# Designing a minibinder against a SUKH superfamily protein

The target is a SUKH superfamily protein from Actinomycetes.

Target sequence: MWRDLIEGICDDADFGTPAAQREIDAAARAVGSPLPDDLSSLLMECGEVTAWYGTPYVWSANRIADENVKMYTDQAMADLYLPFEGLLFFGDNGGGDRFAFVMRGGRNHIFVWEHESDSRRWVAGGLEDYLWRSLTDGGDSWYQET

Starting binder sequence: MLSLIEAVIKQEKKELAEQLIRLVPWLYKKFVKSGSSIEEFLKEIEEVTRAIIEKQERDLKRLLERVLEKAQ

Predicted complex (target, then binder):
């Protein structure tokens, strides 16, 4: 169970309203790709995941839909950053860096997008691995290069 | 160039404000539930807010440098 896993890592984690299937389907339509199975099951069990100082480690399904559309279509993003095609964003560090699944090639590979450099870099081998790395750290050092 | 600089500054300020807004209820909950002393609570606020501000300053500097490079 995702809830038990997350609470085992970080007992102060907060959850949202469990996503309905229609919200999962709407997010997939907005992104243009099915959500990964693990992400869908987490959203339907937990709704979202916030922890530590209010950091939104996993967004709600509705926020995933909204934020990915903004990443793909916003002119200010296009003026400053390379295209985000192929990335499915699902959470952030609280300060502008965002985490994404790779839609093609890697089943559950997770990358960080560092907004100040436009860096796109592998940080986890799946949703469970991401939750362990991020929630045990509580900050940014788990994904930052030295 | 000026419009992109203004957009970057506005976006970074918005992100900082949202991060600080999310911090307040989290710290309140932690203070009430944990039974922390007022001194411990104030120390944690200082440490967390300092870290947030320091990262925002670094990020803003790097973003503005990228914008200036693109203008050339």
């Amino acid at each position: 169970m995702w809830r038990d896993l997350i609470e085992g890592i970080c007992d102060d984690a907060d959850f949202g309203t469990p996503a309905a299937q229609r919200e999962i389907d709407a997010a997939a339509r907005a992104v243009g790709s099915p959500l990964p199975d693990d992400l869908s099951s987490l959203l339907m069990e937990c709704g979202e995941v916030t922890a530590w100082y209010g950091t939104p480690y996993v967004w709600s399904a509705n926020r995933i839909a909204d934020e990915n559309v903004k990443m793909y279509t916003d002119q200010a993003m296009a003026d400053l950053y390379l295209p985000f095609e192929g990335l499915l964003f699902f959470g952030d560090n609280g300060g502008g860096d965002r985490f994404a699944f790779v839609m093609r090639g890697g089943r559950n590979h997770i990358f960080v997008w560092e907004h100040e450099s436009d860096s796109r870099r592998w940080v986890a081998g799946g949703l469970e691995d991401y939750l362990w790395r991020s929630l045990t750290d509580g900050g940014d050092s788990w994904y930052q290069e030295t | 160039m000026l419009s992109l600089i203004e957009a970057v500054i506005k976006q970074e300020k918005k992100e900082l404000a949202e991060q600080l807004i999310r911090l307040v209820p989290w710290l309140y909950k932690k203070f009430v539930k944990s039974g922390s002393s007022i001194e411990e609570f104030l120390k944690e606020i200082e440490e967390v807010t300092r870290a947030i501000i320091e990262k925002q300053e670094r990020d803003l500097k790097r973003l503005l440098e990228r914008v200036l490079e693109k203008a050339q």

All structures and outcomes here are computed, not measured, so real binding may differ.

## D to Y at position 59

This replacement greatly improves predicted target engagement. In the binder's second helix, D59 lies against target H115 and E116, placing its negative charge beside that of E116. Y59 keeps this packing, extends it to target G95 and forms a hydrogen bond with target N93. Elsewhere, binder K55 gains a salt bridge to target D140 and binder E15 meets target G95 and G96, while binder E44 loses its hydrogen bond to target Y53.

A neutral ring with a polar tip plausibly suits this site by covering more surface and relieving repulsion. The variant becomes the parent sequence.

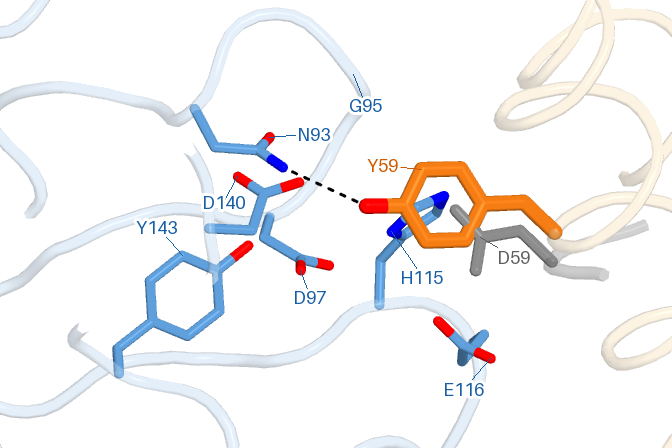
D to Y at position 59, with the old side chain gray, the new one orange and target residues, including N93, G95, H115 and E116, blue. Dashes in these pictures mark polar contacts in a single prediction; the text follows the consensus of the predictions, so the two can differ.

## E to P at position 12, E to D at 18, K to V at 70

This variant is predicted to bind far less well than the parent sequence, which is retained. Binder P12 loses the hydrogen bond to target H115, and binder E15 and Q19 lose packing against the target's G94 to G96 loop. Binder positions 18 and 70 remain in marginal contact. Proline lacks a backbone amide hydrogen and may distort the first helix, although its effect is not isolated here.

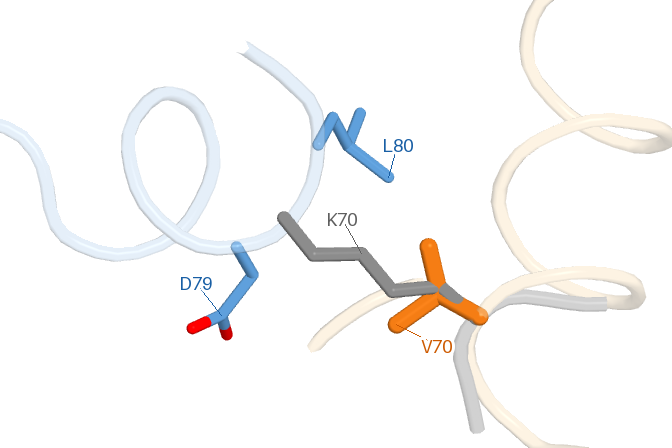
K to V at position 70 near target D79 and L80, with the old binder laid onto the new pose.

## V to K at position 32

Incorporating this replacement is expected to reduce affinity sharply, so it is dropped. Neither side chain at this first-helix position makes a lasting target contact. The only contact lost is between binder Q56 and target G95, which does not readily explain so large an effect.

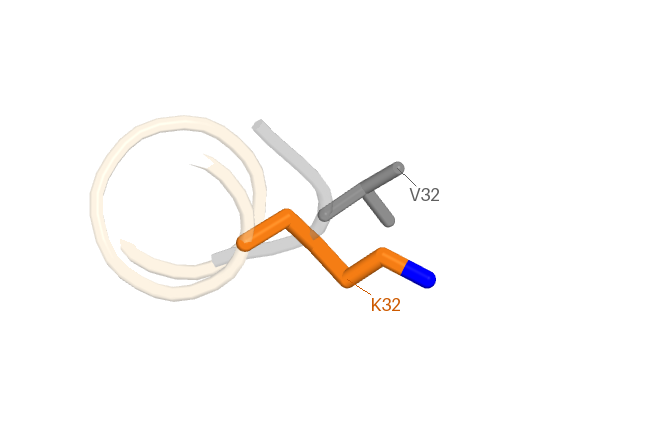
V to K at position 32, with no target residue near enough to draw.

## E to S at position 18, L to A at 23, L to K at 27, R to M at 62

Introducing these replacements greatly lowers predicted affinity, and the variant cannot be placed reliably on the target. In the parent sequence, which stays, L23 and L27 rest against target Y53, R62 forms a salt bridge with target E116, and E18 grazes target R63. Shrinking one leucine and charging the other may spoil the nonpolar surface around the target's ring, while methionine cannot form the salt bridge. These possible costs cannot be separated.

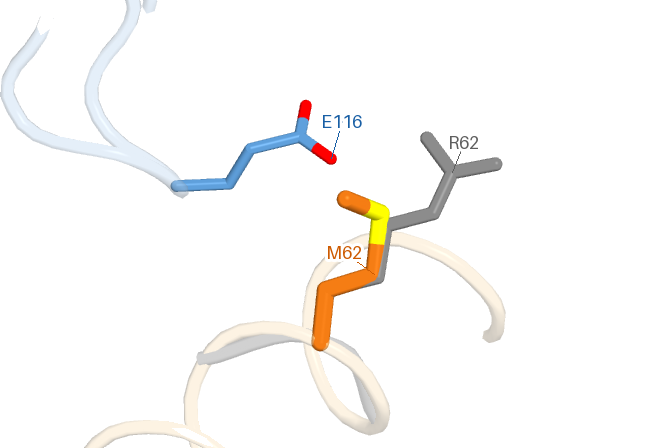
R to M at position 62 beside target E116, with the variant laid onto the parent's pose.

## L to F at position 4

The predicted result is a much worse binder, with no dependable bound arrangement. Binder L4, early in the first helix, nestles against target D79 and L80. Phenylalanine is also hydrophobic, so the difficulty may be the size and shape of its rigid ring. Leucine stays.

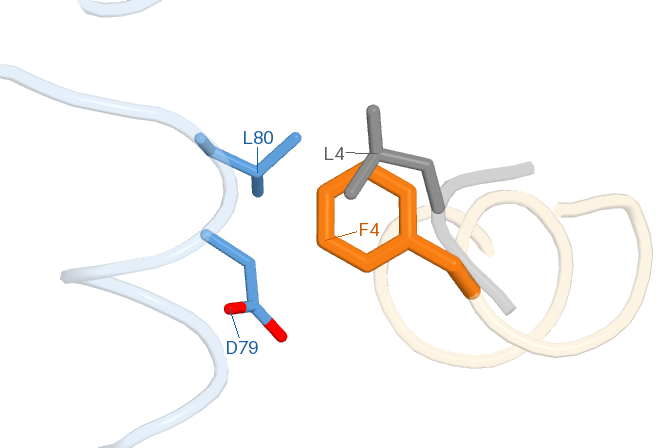
L to F at position 4 near target D79 and L80, superimposed on the parent's pose.

## Q to E at position 11, Y to F at 59, K to A at 70

Modelled target engagement falls steeply with these replacements, and the binder's placement becomes uncertain. In the parent sequence, Q11 hydrogen-bonds to target Y81 and Y59 to target N93, while K70 only skims target D79 and L80. Phenylalanine lacks the bonding hydroxyl, and the other replacements make the binder more negative against an acidic target. Either effect could contribute, and the set is discarded.

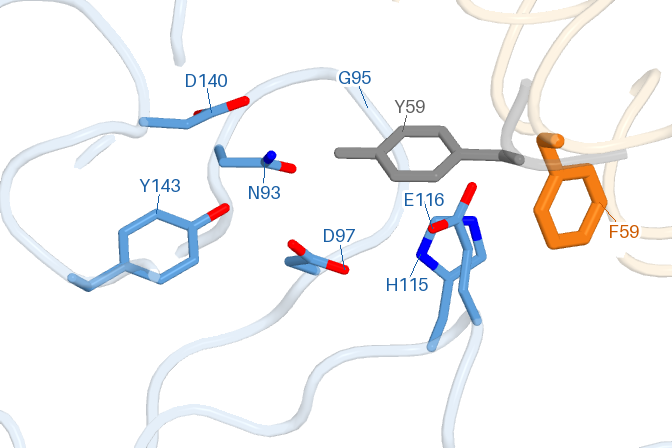
Y to F at position 59 among target N93, G95, H115 and E116.

## M to S at position 1, K to E at 14, R to K at 62

In the prediction, this variant outperforms the parent sequence, and all three replacements carry forward. Binder positions 1 and 14 have no persistent target contact before or after. Binder K62 still leans on target E116 but lacks arginine's salt bridge, and binder Q56 loses its packing against target G95. The contacts do not explain the gain, though they suggest that this salt bridge is dispensable.

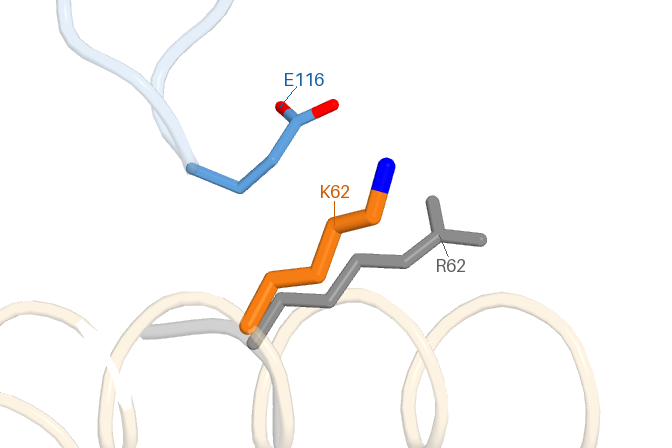
R to K at position 62 beside target E116.

## E to K at position 12, L to M at 23, Y to D at 59, L to I at 63

Incorporating these replacements is expected to leave affinity about the same, and the parent sequence is kept. Binder K12 preserves the hydrogen bond to target H115 and adds another to the backbone of target G95. Binder M23 meets target Y53 as leucine does. However, binder D59 gives up the bond to target N93 and restores the like charge near target E116, while binder I63 keeps target E116 but loses Y81 and H115.

Gains may be offsetting losses. The earlier advantage of tyrosine over aspartate therefore does not make it essential in every sequence.

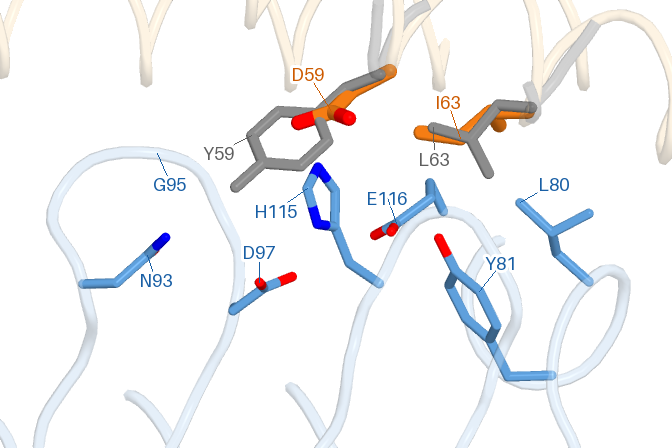
Y to D at position 59 and L to I at 63, near target Y81, N93, H115 and E116.

## E to A at position 12, K to F at 29, K to E at 30

Introducing this set lowers computed affinity severely and leaves no trustworthy pose, so it is not kept. In the parent's first helix, E12 hydrogen-bonds to target H115, while K29 and K30 form salt bridges with target D14 and D12, respectively. None of the new side chains can reproduce these interactions, and binder E30 may repel the aspartate that lysine attracts.

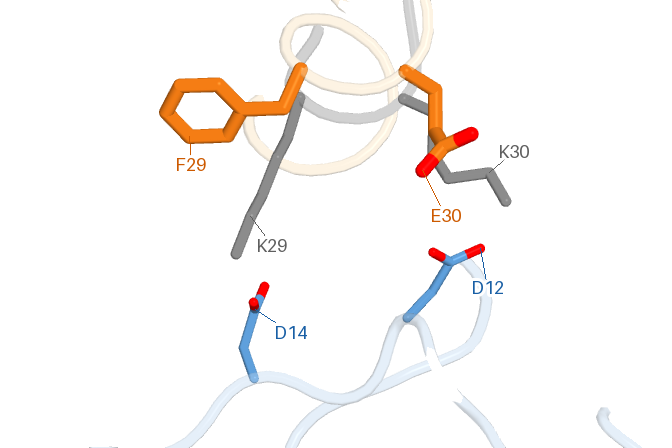
K to E at position 30 and K to F at 29 near target D12 and D14, superimposed on the parent's pose.

## L to Y at position 4

Tyrosine here gives a far worse predicted binder, whose position on the target is unresolved. Binder L4 sits against target D79 and is retained. Since phenylalanine and tyrosine each fare badly alone, aromatic bulk is a likelier cause than the hydroxyl.

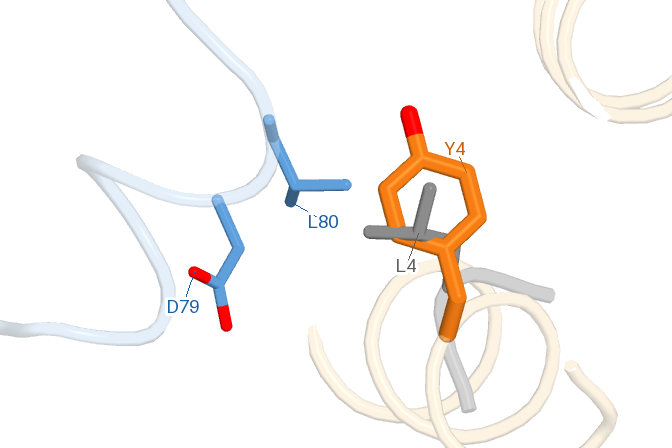
L to Y at position 4 beside target D79 and L80.

## L to F at position 4, Q to H at 56, L to I at 63, V to E at 67

Predicted engagement is greatly reduced, with no reliable pose, and the parent sequence stands. There, binder Q56 hydrogen-bonds to the backbone of target G95, binder L63 fits against target Y81, H115 and E116, and binder V67 brushes target L80. Swapping the leucine beside target D79 for phenylalanine is already unfavorable alone in an earlier parent, so this result says little about the other replacements.

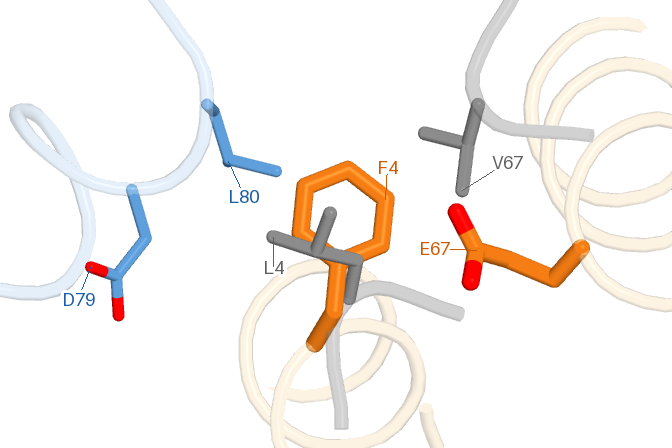
L to F at position 4 and V to E at 67, with target D79 and L80.

## E to R at position 15, E to V at 18, R to Y at 22, Y to F at 59

This variant is modelled to underperform the parent sequence by a wide margin, has no well-defined pose and is dropped. The parent's E15 lies along target G95 and G96, bonds to the G96 backbone and pairs with target R98, which arginine could repel. The set also replaces binder R22 against target G54 and binder E18 near target R63, and again removes the hydroxyl of binder Y59. No single cause can be assigned.

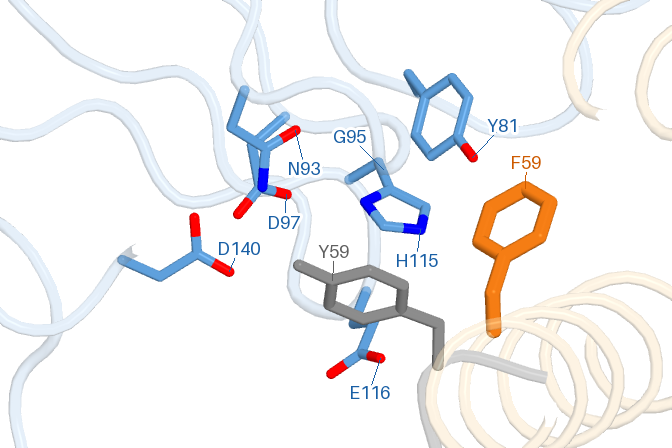
Y to F at position 59 near target Y81, N93, D97, H115 and E116.

## V to A at position 48, Q to N at 56, Y to D at 59, L to A at 63

Incorporating these replacements is predicted to cut affinity heavily, leaving the bound arrangement uncertain. Each shortens a second-helix side chain that reaches the target: V48 to target Y53, Q56 to target G95, and Y59 and L63 to target H115 and E116, among others. The combined loss of reach probably leaves the surfaces poorly matched. The parent sequence remains.

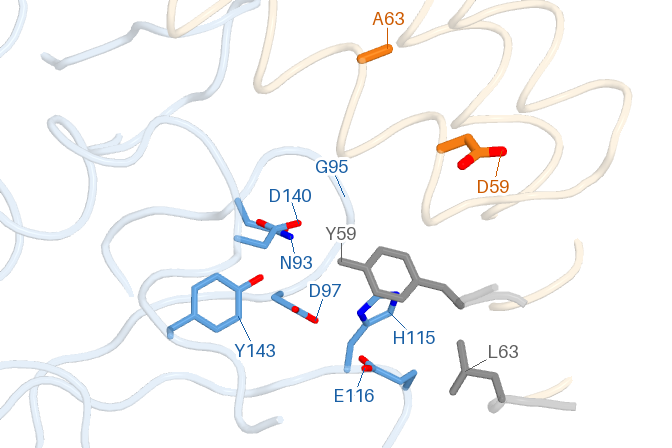
Y to D at position 59 and L to A at 63 near target N93, H115 and E116, superimposed on the parent's pose.

## L to F at position 27, K to H at 30, K to N at 33, Y to T at 59

Introducing these replacements strongly lowers expected affinity, so none is kept. Binder F27 still meets target Y53, but binder H30 and N33 lose the lysines' salt bridges to target D12. Binder T59 stays against target H115 and E116 and hydrogen-bonds to E116, yet no longer reaches target N93 or G95. New interactions from binder K62 and R66 to target E116 apparently do not compensate.

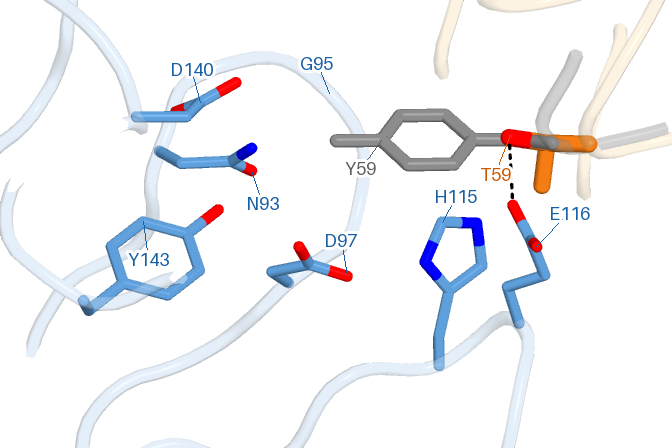
Y to T at position 59 among target N93, G95, H115 and E116.

## E to T at position 15, L to M at 23, E to R at 47, A to E at 51

Together these give a better predicted binder, which becomes the parent sequence. Binder T15 keeps contact with target G95 but gives up target G96 and R98. Binder M23 maintains packing against target Y53, binder R47 newly grazes that residue, and position 51 remains without a stable contact.

Meanwhile, binder Q19 trades its hydrogen bond to the target's G94 backbone for bonds to the target's Y53 backbone and T55, and binder Q56 regains packing against target G95. This rearrangement may underlie the gain, but the credit belongs to the whole set.

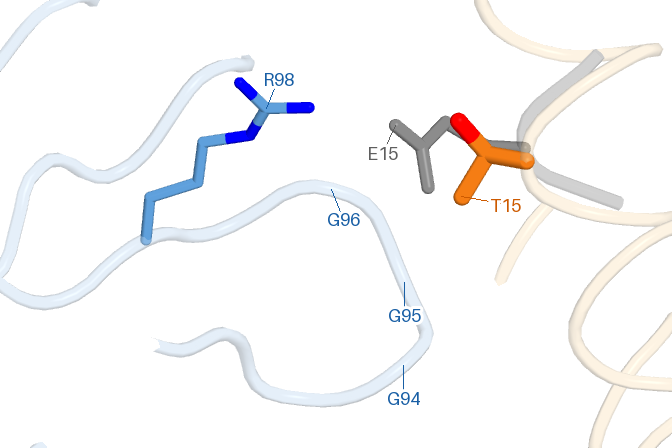
E to T at position 15 beside target G94, G95, G96 and R98.

## L to K at position 4, E to I at 18, R to M at 22

Computed target engagement drops sharply, and no convincing pose emerges. The parent's L4 rests on target D79, its E18 now forms a salt bridge with target R63, and its R22 lies against target G54 and P56 while bonding to the G54 backbone. Isoleucine and methionine cannot reproduce those polar interactions. Removing arginine's charge near target R63 and offering lysine to target D79 might look helpful, but they do not rescue the combination. The parent sequence is retained.

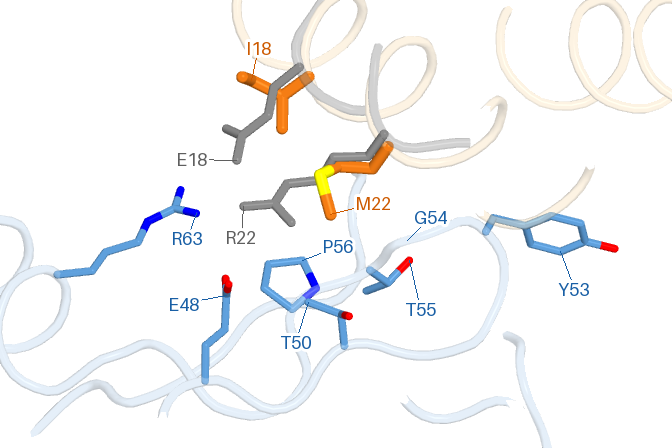
R to M at position 22 and E to I at 18 near target G54, P56 and R63, superimposed on the parent's pose.

## The final design and what the predictions favor

The best design has this sequence: SLSLIEAVIKQEKETLAEQLIRMVPWLYKKFVKSGSSIEEFLKEIERVTREIIEKQERYLKKLLERVLEKAQ

It is predicted to bind far better than the start, with a confidently modelled interface. Its new residues are S1, E14, T15, M23, R47, E51, Y59 and K62.

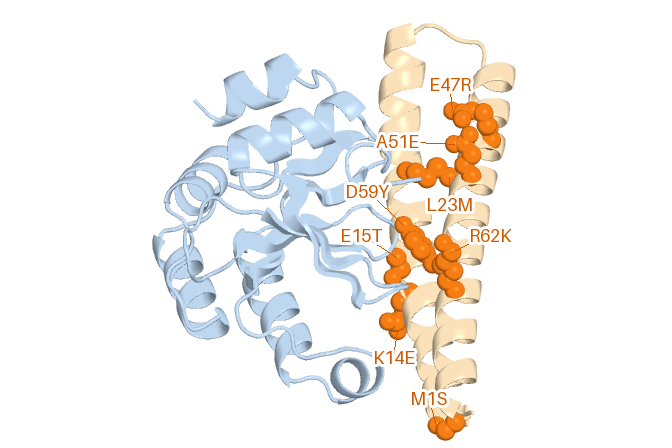
The final complex, with the target pale blue, the binder pale orange and side chains that differ from the start as orange spheres.

The predictions favor tyrosine at binder position 59, the only improvement isolated by a single replacement. In the final design it covers target G95, H115 and E116 and hydrogen-bonds to target N93 and D97, with binder L63 packed alongside. Target Y53 is surrounded by hydrophobic binder residues M23, W26, L27 and V48, although W26 is never varied. Near target D79, binder position 4 favors leucine.

The favored designs also match the target's polar groups. Binder K29, K30, K33 and K55 pair with target aspartates D12, D14 and D140, and binder E18 pairs with target R63 in the final design. Binder Q19, R22, Q56 and R66 hydrogen-bond to the target backbone, while binder Q11 and E12 bond to target Y81 and H115. Their individual contributions remain uncertain.

The predictions most directly disfavor phenylalanine or tyrosine at binder position 4 and lysine at 32. Combined replacements also suggest avoiding proline within the first helix, removal of the lysines facing target D12 and D14, and shortening several interface side chains at once.